# Nanobody mutations against ribosomal silencing factor RsfS

Target, RsfS from the Terrabacteria group: MSELGSDNFQVEPSEHPVLDTHTAVRSEESRAMALRVAEVISDTPASDTLVIDIQDLSSVADYFVICSGDNDRQVRAISRELLDRFEEAGLRPRRQEGDPSSGWMVMDYGDVIVHIFNTRQREFYRLEELWAEAPTLLAIQ

Starting nanobody (VHH): DVQLQESGGGLVQAGGSLRLSCAASGSFSGYDAVGWWRQAPGKEREFVARIFDPDSTRLADSVKGRFTISIDSAENTLALQMNRLKPEDTAVYYCFAYVIMIYWGQGTQVTVSS

Predicted starting complex, target first:
Amino acid sequence: MSELGSDNFQVEPSEHPVLDTHTAVRSEESRAMALRVAEVISDTPASDTLVIDIQDLSSVADYFVICSGDNDRQVRAISRELLDRFEEAGLRPRRQEGDPSSGWMVMDYGDVIVHIFNTRQREFYRLEELWAEAPTLLAIQ
Amino acid sequence: DVQLQESGGGLVQAGGSLRLSCAASGSFSGYDAVGWWRQAPGKEREFVARIFDPDSTRLADSVKGRFTISIDSAENTLALQMNRLKPEDTAVYYCFAYVIMIYWGQGTQVTVSS
Repeated sequence: MSELGSDNFQVEPSEHPVLDTHTAVRSEESRAMALRVAEVISDTPASDTLVIDIQDLSSVADYFVICSGDNDRQVRAISRELLDRFEEAGLRPRRQEGDPSSGWMVMDYGDVIVHIFNTRQREFYRLEELWAEAPTLLAIQ
Repeated sequence: DVQLQESGGGLVQAGGSLRLSCAASGSFSGYDAVGWWRQAPGKEREFVARIFDPDSTRLADSVKGRFTISIDSAENTLALQMNRLKPEDTAVYYCFAYVIMIYWGQGTQVTVSS
């Protein structure tokens, strides 16, 4: 769940087409959320972080944030840090899937889905290959 | 849990064709991505093809122009039409589905003889 950053419009007469500010604001909010996730992850020992713009390919989300921990313990630590930081901001994922002992955790924040792998599972699944044609917004390490 | 079952594999001569099918326990319209991977003897699993929706498909370079992926919504099946088969296409072919994690089928053997 995310809060839309509503525009505060004054009504104005215009000879030009009115832009759809709600669409632009929502698109900007989901992008900002994805970058915020990556920023939080950058404060953890995670590696190989990608932010991928999947909105033209996926009907269920706008962005993936994918990162790796060295092992299952780090996957758990990264996931807990992310959950704690966003809960302080009043955000919870609408669902979580996976298990640190399996080496793959997923946190579904609606428009942004976060994938936290251990290194072995990252290489095995190559999840980003399924969305290879999607633009990469950010790549760290 | 997502259940996937492949069918249509078999033995075929080089240059021939096969059509693989995958049935799913849920509607394919409910998955974010569906497709096919394959694993040849002694090799790592490799991507073959996937669909996000009817207008968004991707095929591996090694099979472009020879394979076609499609969904039959009426029968709720995913298909892989494989034409001009080569011996190097010999592999176990796995159907997969992505919701927020990846699920695999059991695989169907395709053997292409020269």

Residues are numbered sequentially along each chain, not by an antibody scheme. All structures and changes in binding are computed predictions, unconfirmed by measurement.

The site on RsfS includes a hydrophobic patch formed by Phe64, Tyr125, Leu127, Leu130 and Trp131, a loop around Leu57, and a strand surface bearing Arg95, Glu97 and Val106. The nanobody's CDR3 spans the strands and the patch, its framework also meets the patch, and CDR1 and CDR2 reach the loop. Each round mutates the parent sequence, meaning the best design so far.

## Round 1: F52Y

Phe52 in CDR2 rests against target Leu57 and Trp131. Introduce F52Y and the result is a predicted decline in binding, so the parent stays. No reliable pose emerges, but the added hydroxyl may suit these hydrophobic neighbours poorly.

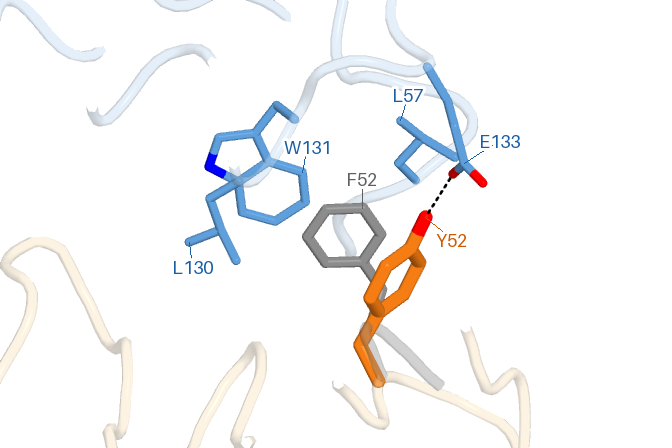
F52Y, with the old side chain gray, the new one orange, and target Leu57, Leu130, Trp131 and Glu133 blue. Throughout, dashed lines are the polar contacts of just the one model drawn; only those that persist from model to model count as bonds in the text.

## Round 2: R50N and F52M

Arg50 in CDR2 forms a salt bridge with target Glu133 and a hydrogen bond to the Leu130 backbone, while binder Phe52 meets target Leu57 and Trp131. The variant is predicted to associate far less readily and is dropped. Its placement is uncertain. Losing the salt bridge is a plausible cost, though the two mutations cannot be separated.

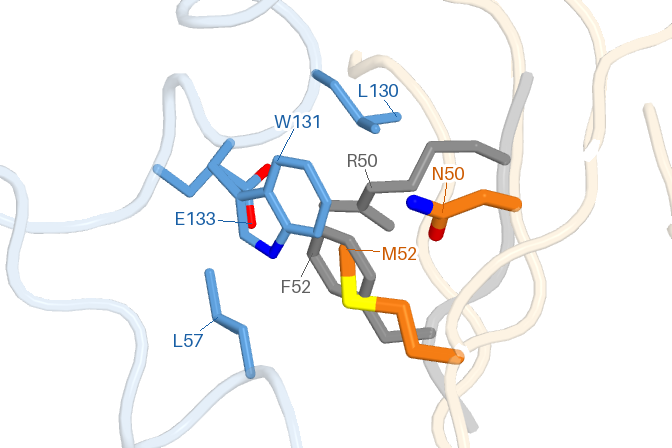
R50N and F52M beside target Leu57, Leu130, Trp131 and Glu133.

## Round 3: R58L and I100V

Arg58 in CDR2 hydrogen-bonds to the target's Glu129 backbone, and Ile100 in CDR3 lies on target Arg95, Glu97 and Val106. Modelled binding deteriorates, and the parent is kept. There is no dependable structure, but leucine cannot make arginine's side-chain hydrogen bonds and valine offers less surface, so either could contribute.

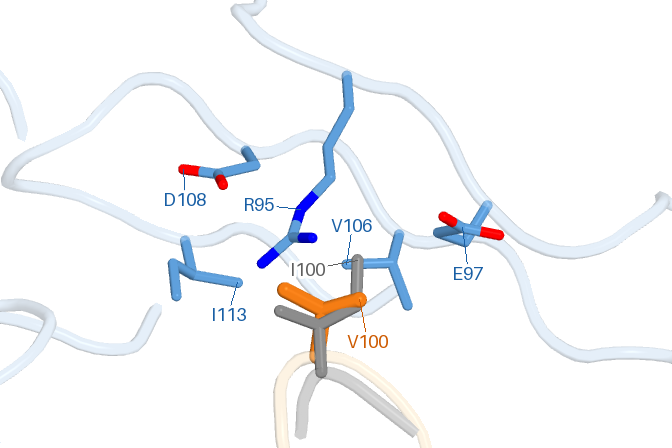
I100V with target Arg95, Glu97 and Val106.

## Round 4: I100F

Binder Ile100, over target Arg95, Glu97 and Val106, now changes alone. Predicted binding improves, and I100F enters the parent sequence. The ring contacts target Arg95, Glu97 and Asp108. Its broad face probably covers more of the strand surface, outweighing a lost hydrogen bond from binder Asp32 to target Ser58.

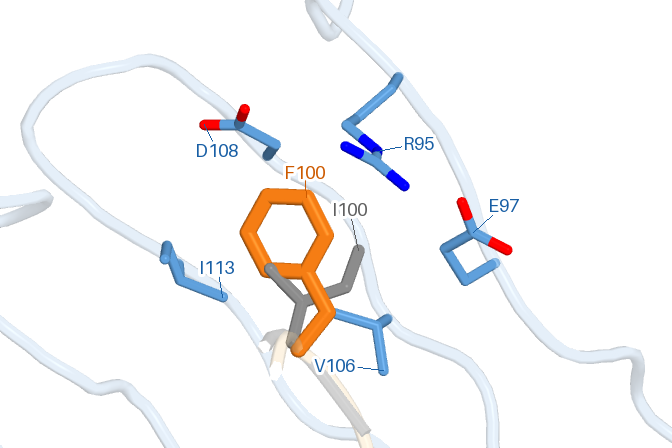
I100F with target Arg95, Glu97, Val106 and Asp108.

## Round 5: A33S

Ala33 in CDR1 has no consistent target contact. Make it serine and computed binding declines, so alanine stays. Ser33 only grazes target Trp131. Binder Asp32 gains hydrogen bonds to target Ser58 and the Ser59 backbone, but binder Phe52 loses contact with Trp131, suggesting that this packing is worth more than the new bonds.

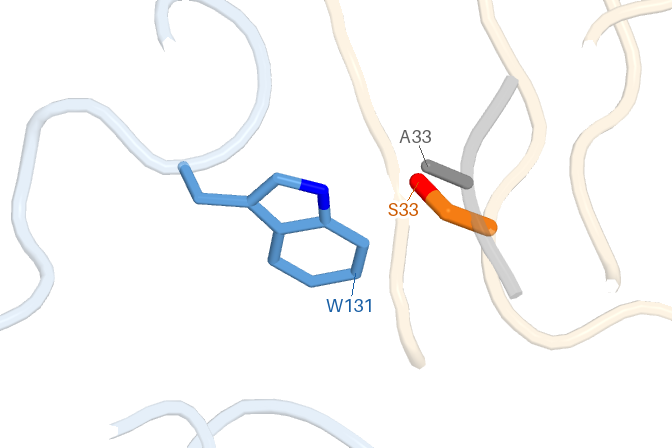
A33S near target Trp131.

## Round 6: R58K and F96T

In this parent, binder Arg58 engages target Glu133 as well as the Glu129 backbone, and Phe96 in CDR3 sits against target Leu130. The variant is expected to bind much less readily and is discarded. It cannot be placed reliably. Threonine may leave Leu130 less covered, or lysine may fail to reproduce arginine's bonding geometry.

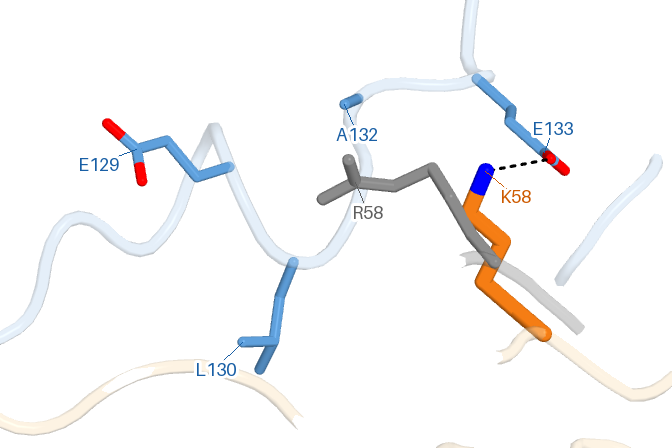
R58K near target Glu129 and Glu133.

## Round 7: F96Q and Y98E

Binder Phe96 covers target Leu130. Tyr98 in CDR3 nestles among target Phe64, His115, Leu127 and Trp131, hydrogen-bonding to His115. Predicted binding deteriorates sharply, leaving the parent unchanged. No trustworthy pose is available, but putting an amide and a charge against a largely hydrophobic surface probably sacrifices packing and makes shedding water costly.

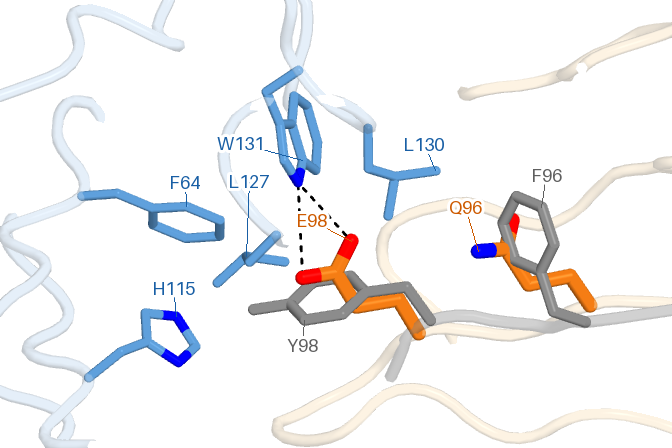
F96Q and Y98E with target Phe64, His115, Leu127, Leu130 and Trp131.

## Round 8: F52W

Binder Phe52 touches target Leu57 and Trp131. Modelled binding with F52W worsens, and the mutation is set aside. Tryptophan keeps both contacts and adds a hydrogen bond to the Leu57 backbone, while binder Asp32 regains its bond to target Ser58. These contacts do not explain the decline, although the larger ring may fit awkwardly.

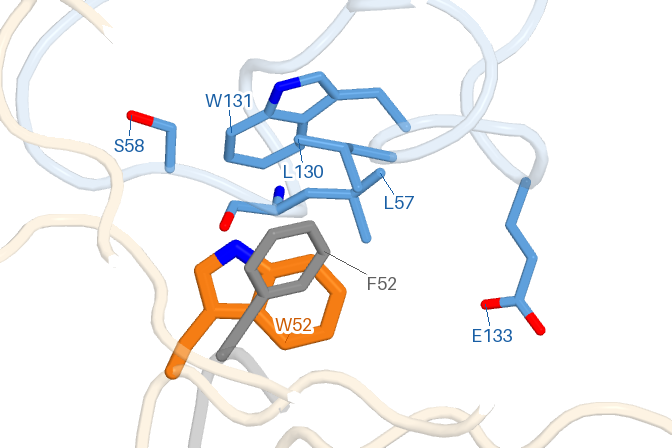
F52W beside target Leu57, Ser58 and Trp131.

## Round 9: F52Y and F100T

Binder Phe52 meets target Leu57 and Trp131, and binder Phe100 covers target Arg95, Glu97 and Asp108. Replace both and the prediction is a large drop in binding, so neither mutation is kept. The pose is unresolved. F52Y is already unfavorable alone, and removing the ring at 100 probably adds to the penalty.

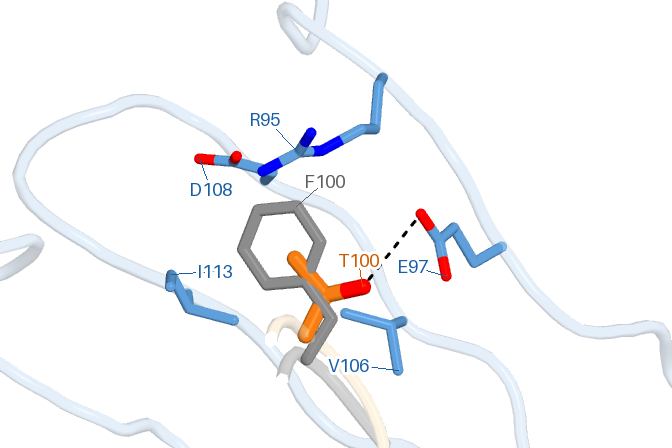
F100T with target Arg95, Glu97 and Asp108.

## Round 10: Y98W and F100M

Binder Tyr98 sits among target Phe64, His115, Leu127 and Trp131, with binder Phe100 on the strands nearby. The variant is computed to associate far less readily, and the parent stands. Without a credible pose, crowding by tryptophan and the loss of a flat ring at 100 both remain possible causes.

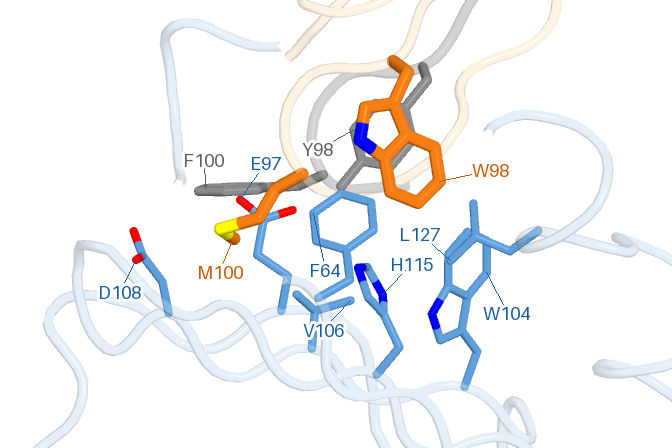
Y98W and F100M with target Phe64, Glu97, Val106, His115 and Leu127.

## Round 11: F52L and Y98F

Binder Phe52 and Tyr98 both touch target Trp131, and the tyrosine hydrogen-bonds to target His115. Relative to the parent, predicted binding improves, and both mutations carry forward.

Leu52 still contacts target Leu57 and Trp131. Phe98 retains target Phe64, His115, Leu127 and Trp131 without the hydrogen bond, which thus appears dispensable. Binder Glu44 loses a salt bridge to target Arg126, and binder Ile102 loses contact with target Leu130. Smaller nonpolar side chains may settle more comfortably around Trp131, but neither mutation can be credited alone.

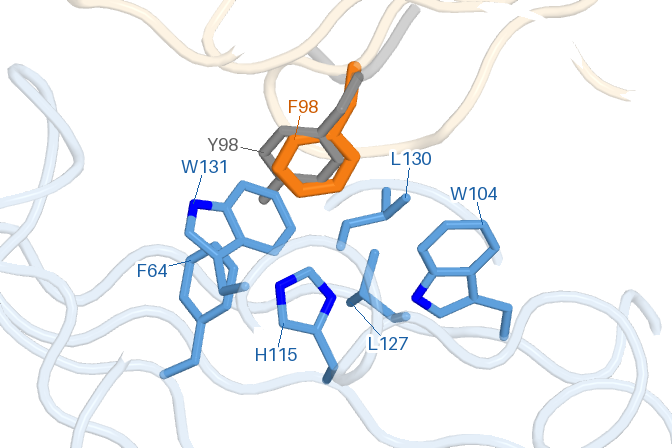
Y98F among target Phe64, His115, Leu127 and Trp131.

## Round 12: P54K

Pro54 in CDR2 only brushes target Leu57. Computed binding with P54K improves, and it joins the parent sequence.

Lys54 hydrogen-bonds to the target's Gln55 backbone and lies along Leu57, Ser58 and Ser59. Binder Asp53 gains a hydrogen bond to the target's Ser59 backbone, binder Ser56 gains one to target Glu133, and binder Glu44 recovers its salt bridge. Lysine's reach probably helps, and removing proline may let CDR2 adjust.

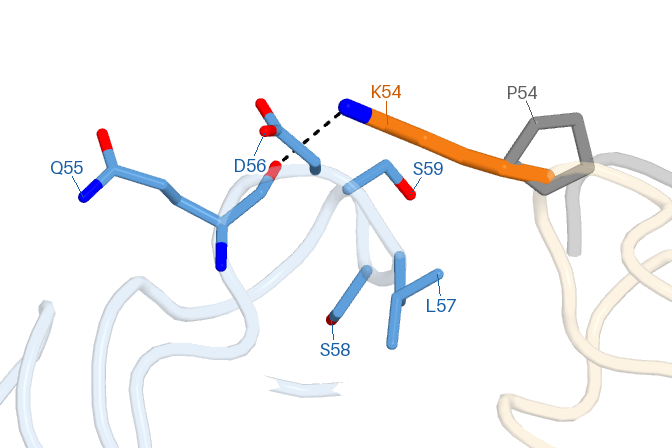
P54K along the target loop from Gln55 to Ser59.

## Round 13: F28L and I102Y

Phe28 in CDR1 makes no lasting target contact, while Ile102 in CDR3 touches target Trp104, Tyr125 and Leu127. Introduce both mutations and predicted binding falls, so the parent is retained.

Leu28 remains unengaged. Tyr102 trades target Leu127 for Leu130 and hydrogen-bonds to the Tyr125 backbone. Despite added packing elsewhere, binder Phe98 loses target His115, and binder Arg45 loses its bond to the target's Phe124 backbone. Tyrosine's bulk may displace its neighbours, though this round does not isolate it.

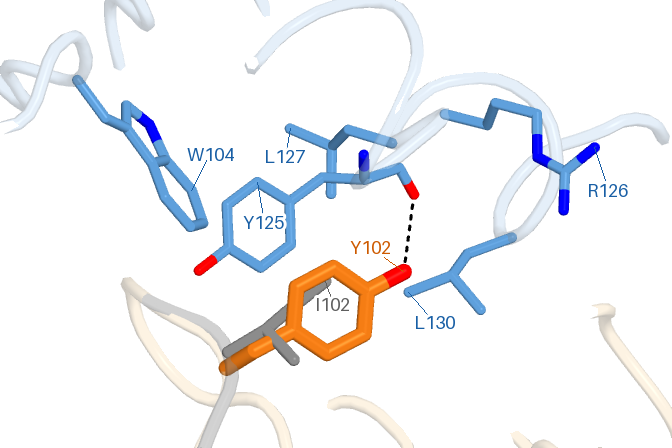
I102Y with target Trp104, Tyr125, Leu127 and Leu130.

## Round 14: D53N and M101N

Asp53 in CDR2 hydrogen-bonds to the side chain and backbone of target Ser59. Met101 in CDR3 lies across target Glu97, Gly98, Trp104 and Val106. The variant is predicted to bind less readily and is not adopted.

Asn53 keeps only the side-chain bond, Asn101 exchanges its packing for a hydrogen bond to Glu97, and binder Ile102 loses target Leu127. Either reduced hydrophobic cover or the missing backbone bond could be responsible.

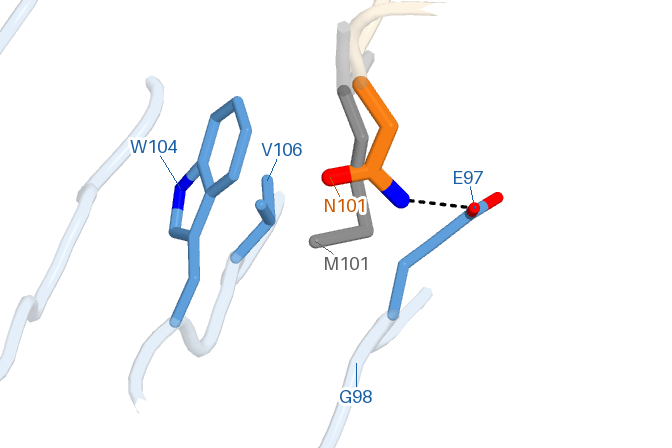
M101N with target Glu97, Gly98, Trp104 and Val106.

## Round 15: I102Y

Binder Ile102, against target Trp104, Tyr125 and Leu127, now changes alone. Modelled binding deteriorates, and isoleucine stays. Tyrosine keeps those contacts and adds target Leu130, yet binder Phe98 again loses target His115 and binder Arg45 its backbone bond. The repetition suggests that a large ring here disturbs the surrounding interface.

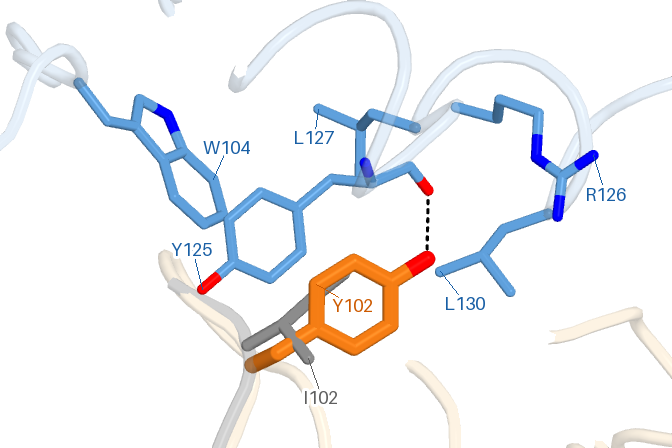
I102Y beside target Trp104, Tyr125, Leu127 and Leu130.

## Round 16: F100V

In the current parent, binder Phe100 contacts target Arg95, Val106, Asp108 and Ile113. Predicted binding with F100V worsens, so phenylalanine remains. Valine touches target Arg95, Glu97 and Val106 but seems too short to reach Asp108 and Ile113. The binder's Glu44 salt bridge and Arg45 hydrogen bond also disappear.

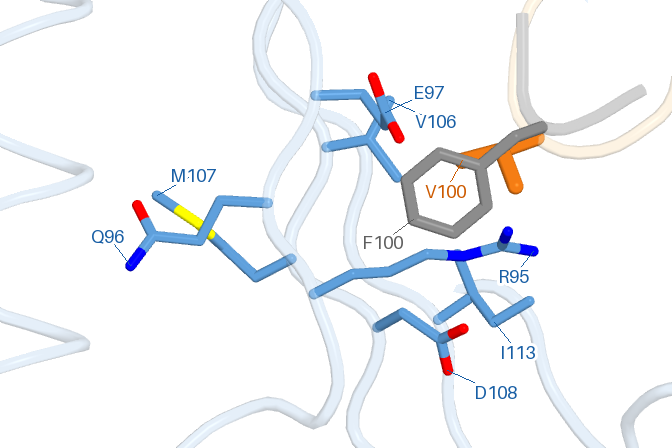
F100V with target Arg95, Glu97, Val106, Asp108 and Ile113.

## The final design and what the predictions favor

The best design carries F52L, P54K, Y98F and I100F, and is predicted to bind far better than the start, with a confidently modelled interface.

Final sequence: DVQLQESGGGLVQAGGSLRLSCAASGSFSGYDAVGWWRQAPGKEREFVARILDKDSTRLADSVKGRFTISIDSAENTLALQMNRLKPEDTAVYYCFAFVFMIYWGQGTQVTVSS

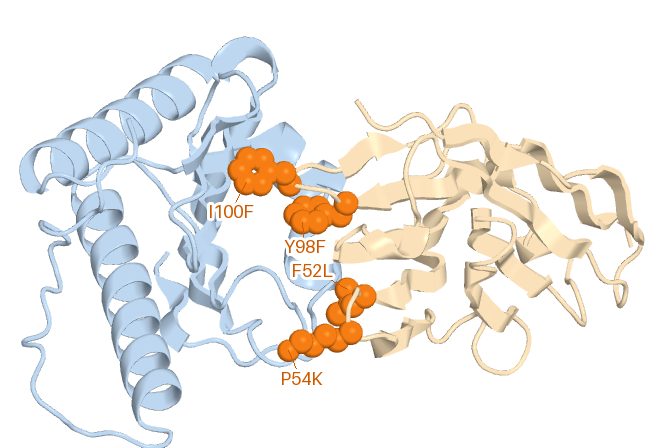
The final complex, with the target pale blue, the binder pale orange and the mutated side chains as orange spheres.

The predictions favor a hydrophobic CDR3: Phe96 on target Leu130, Phe98 against target Phe64 and Trp131, and Met101 and Ile102 around target Trp104. At binder position 100, phenylalanine does better than isoleucine or valine. Position 52 suits a nonpolar side chain of moderate size, with leucine favored in combination with Phe98.

Around this core, they favor polar contacts from CDR2: Asp53 and Lys54 on the target's Gln55–Ser59 loop, and Arg50 and Arg58 along its Glu129–Glu133 stretch. Of these, only Lys54 is supported by a single mutation.

They disfavor tyrosine or tryptophan at 52, tyrosine at 102, serine at 33 and, on the evidence of paired mutations, polar replacements in the CDR3 core. An extra hydrogen bond is a poor trade in these models when existing packing is lost with it.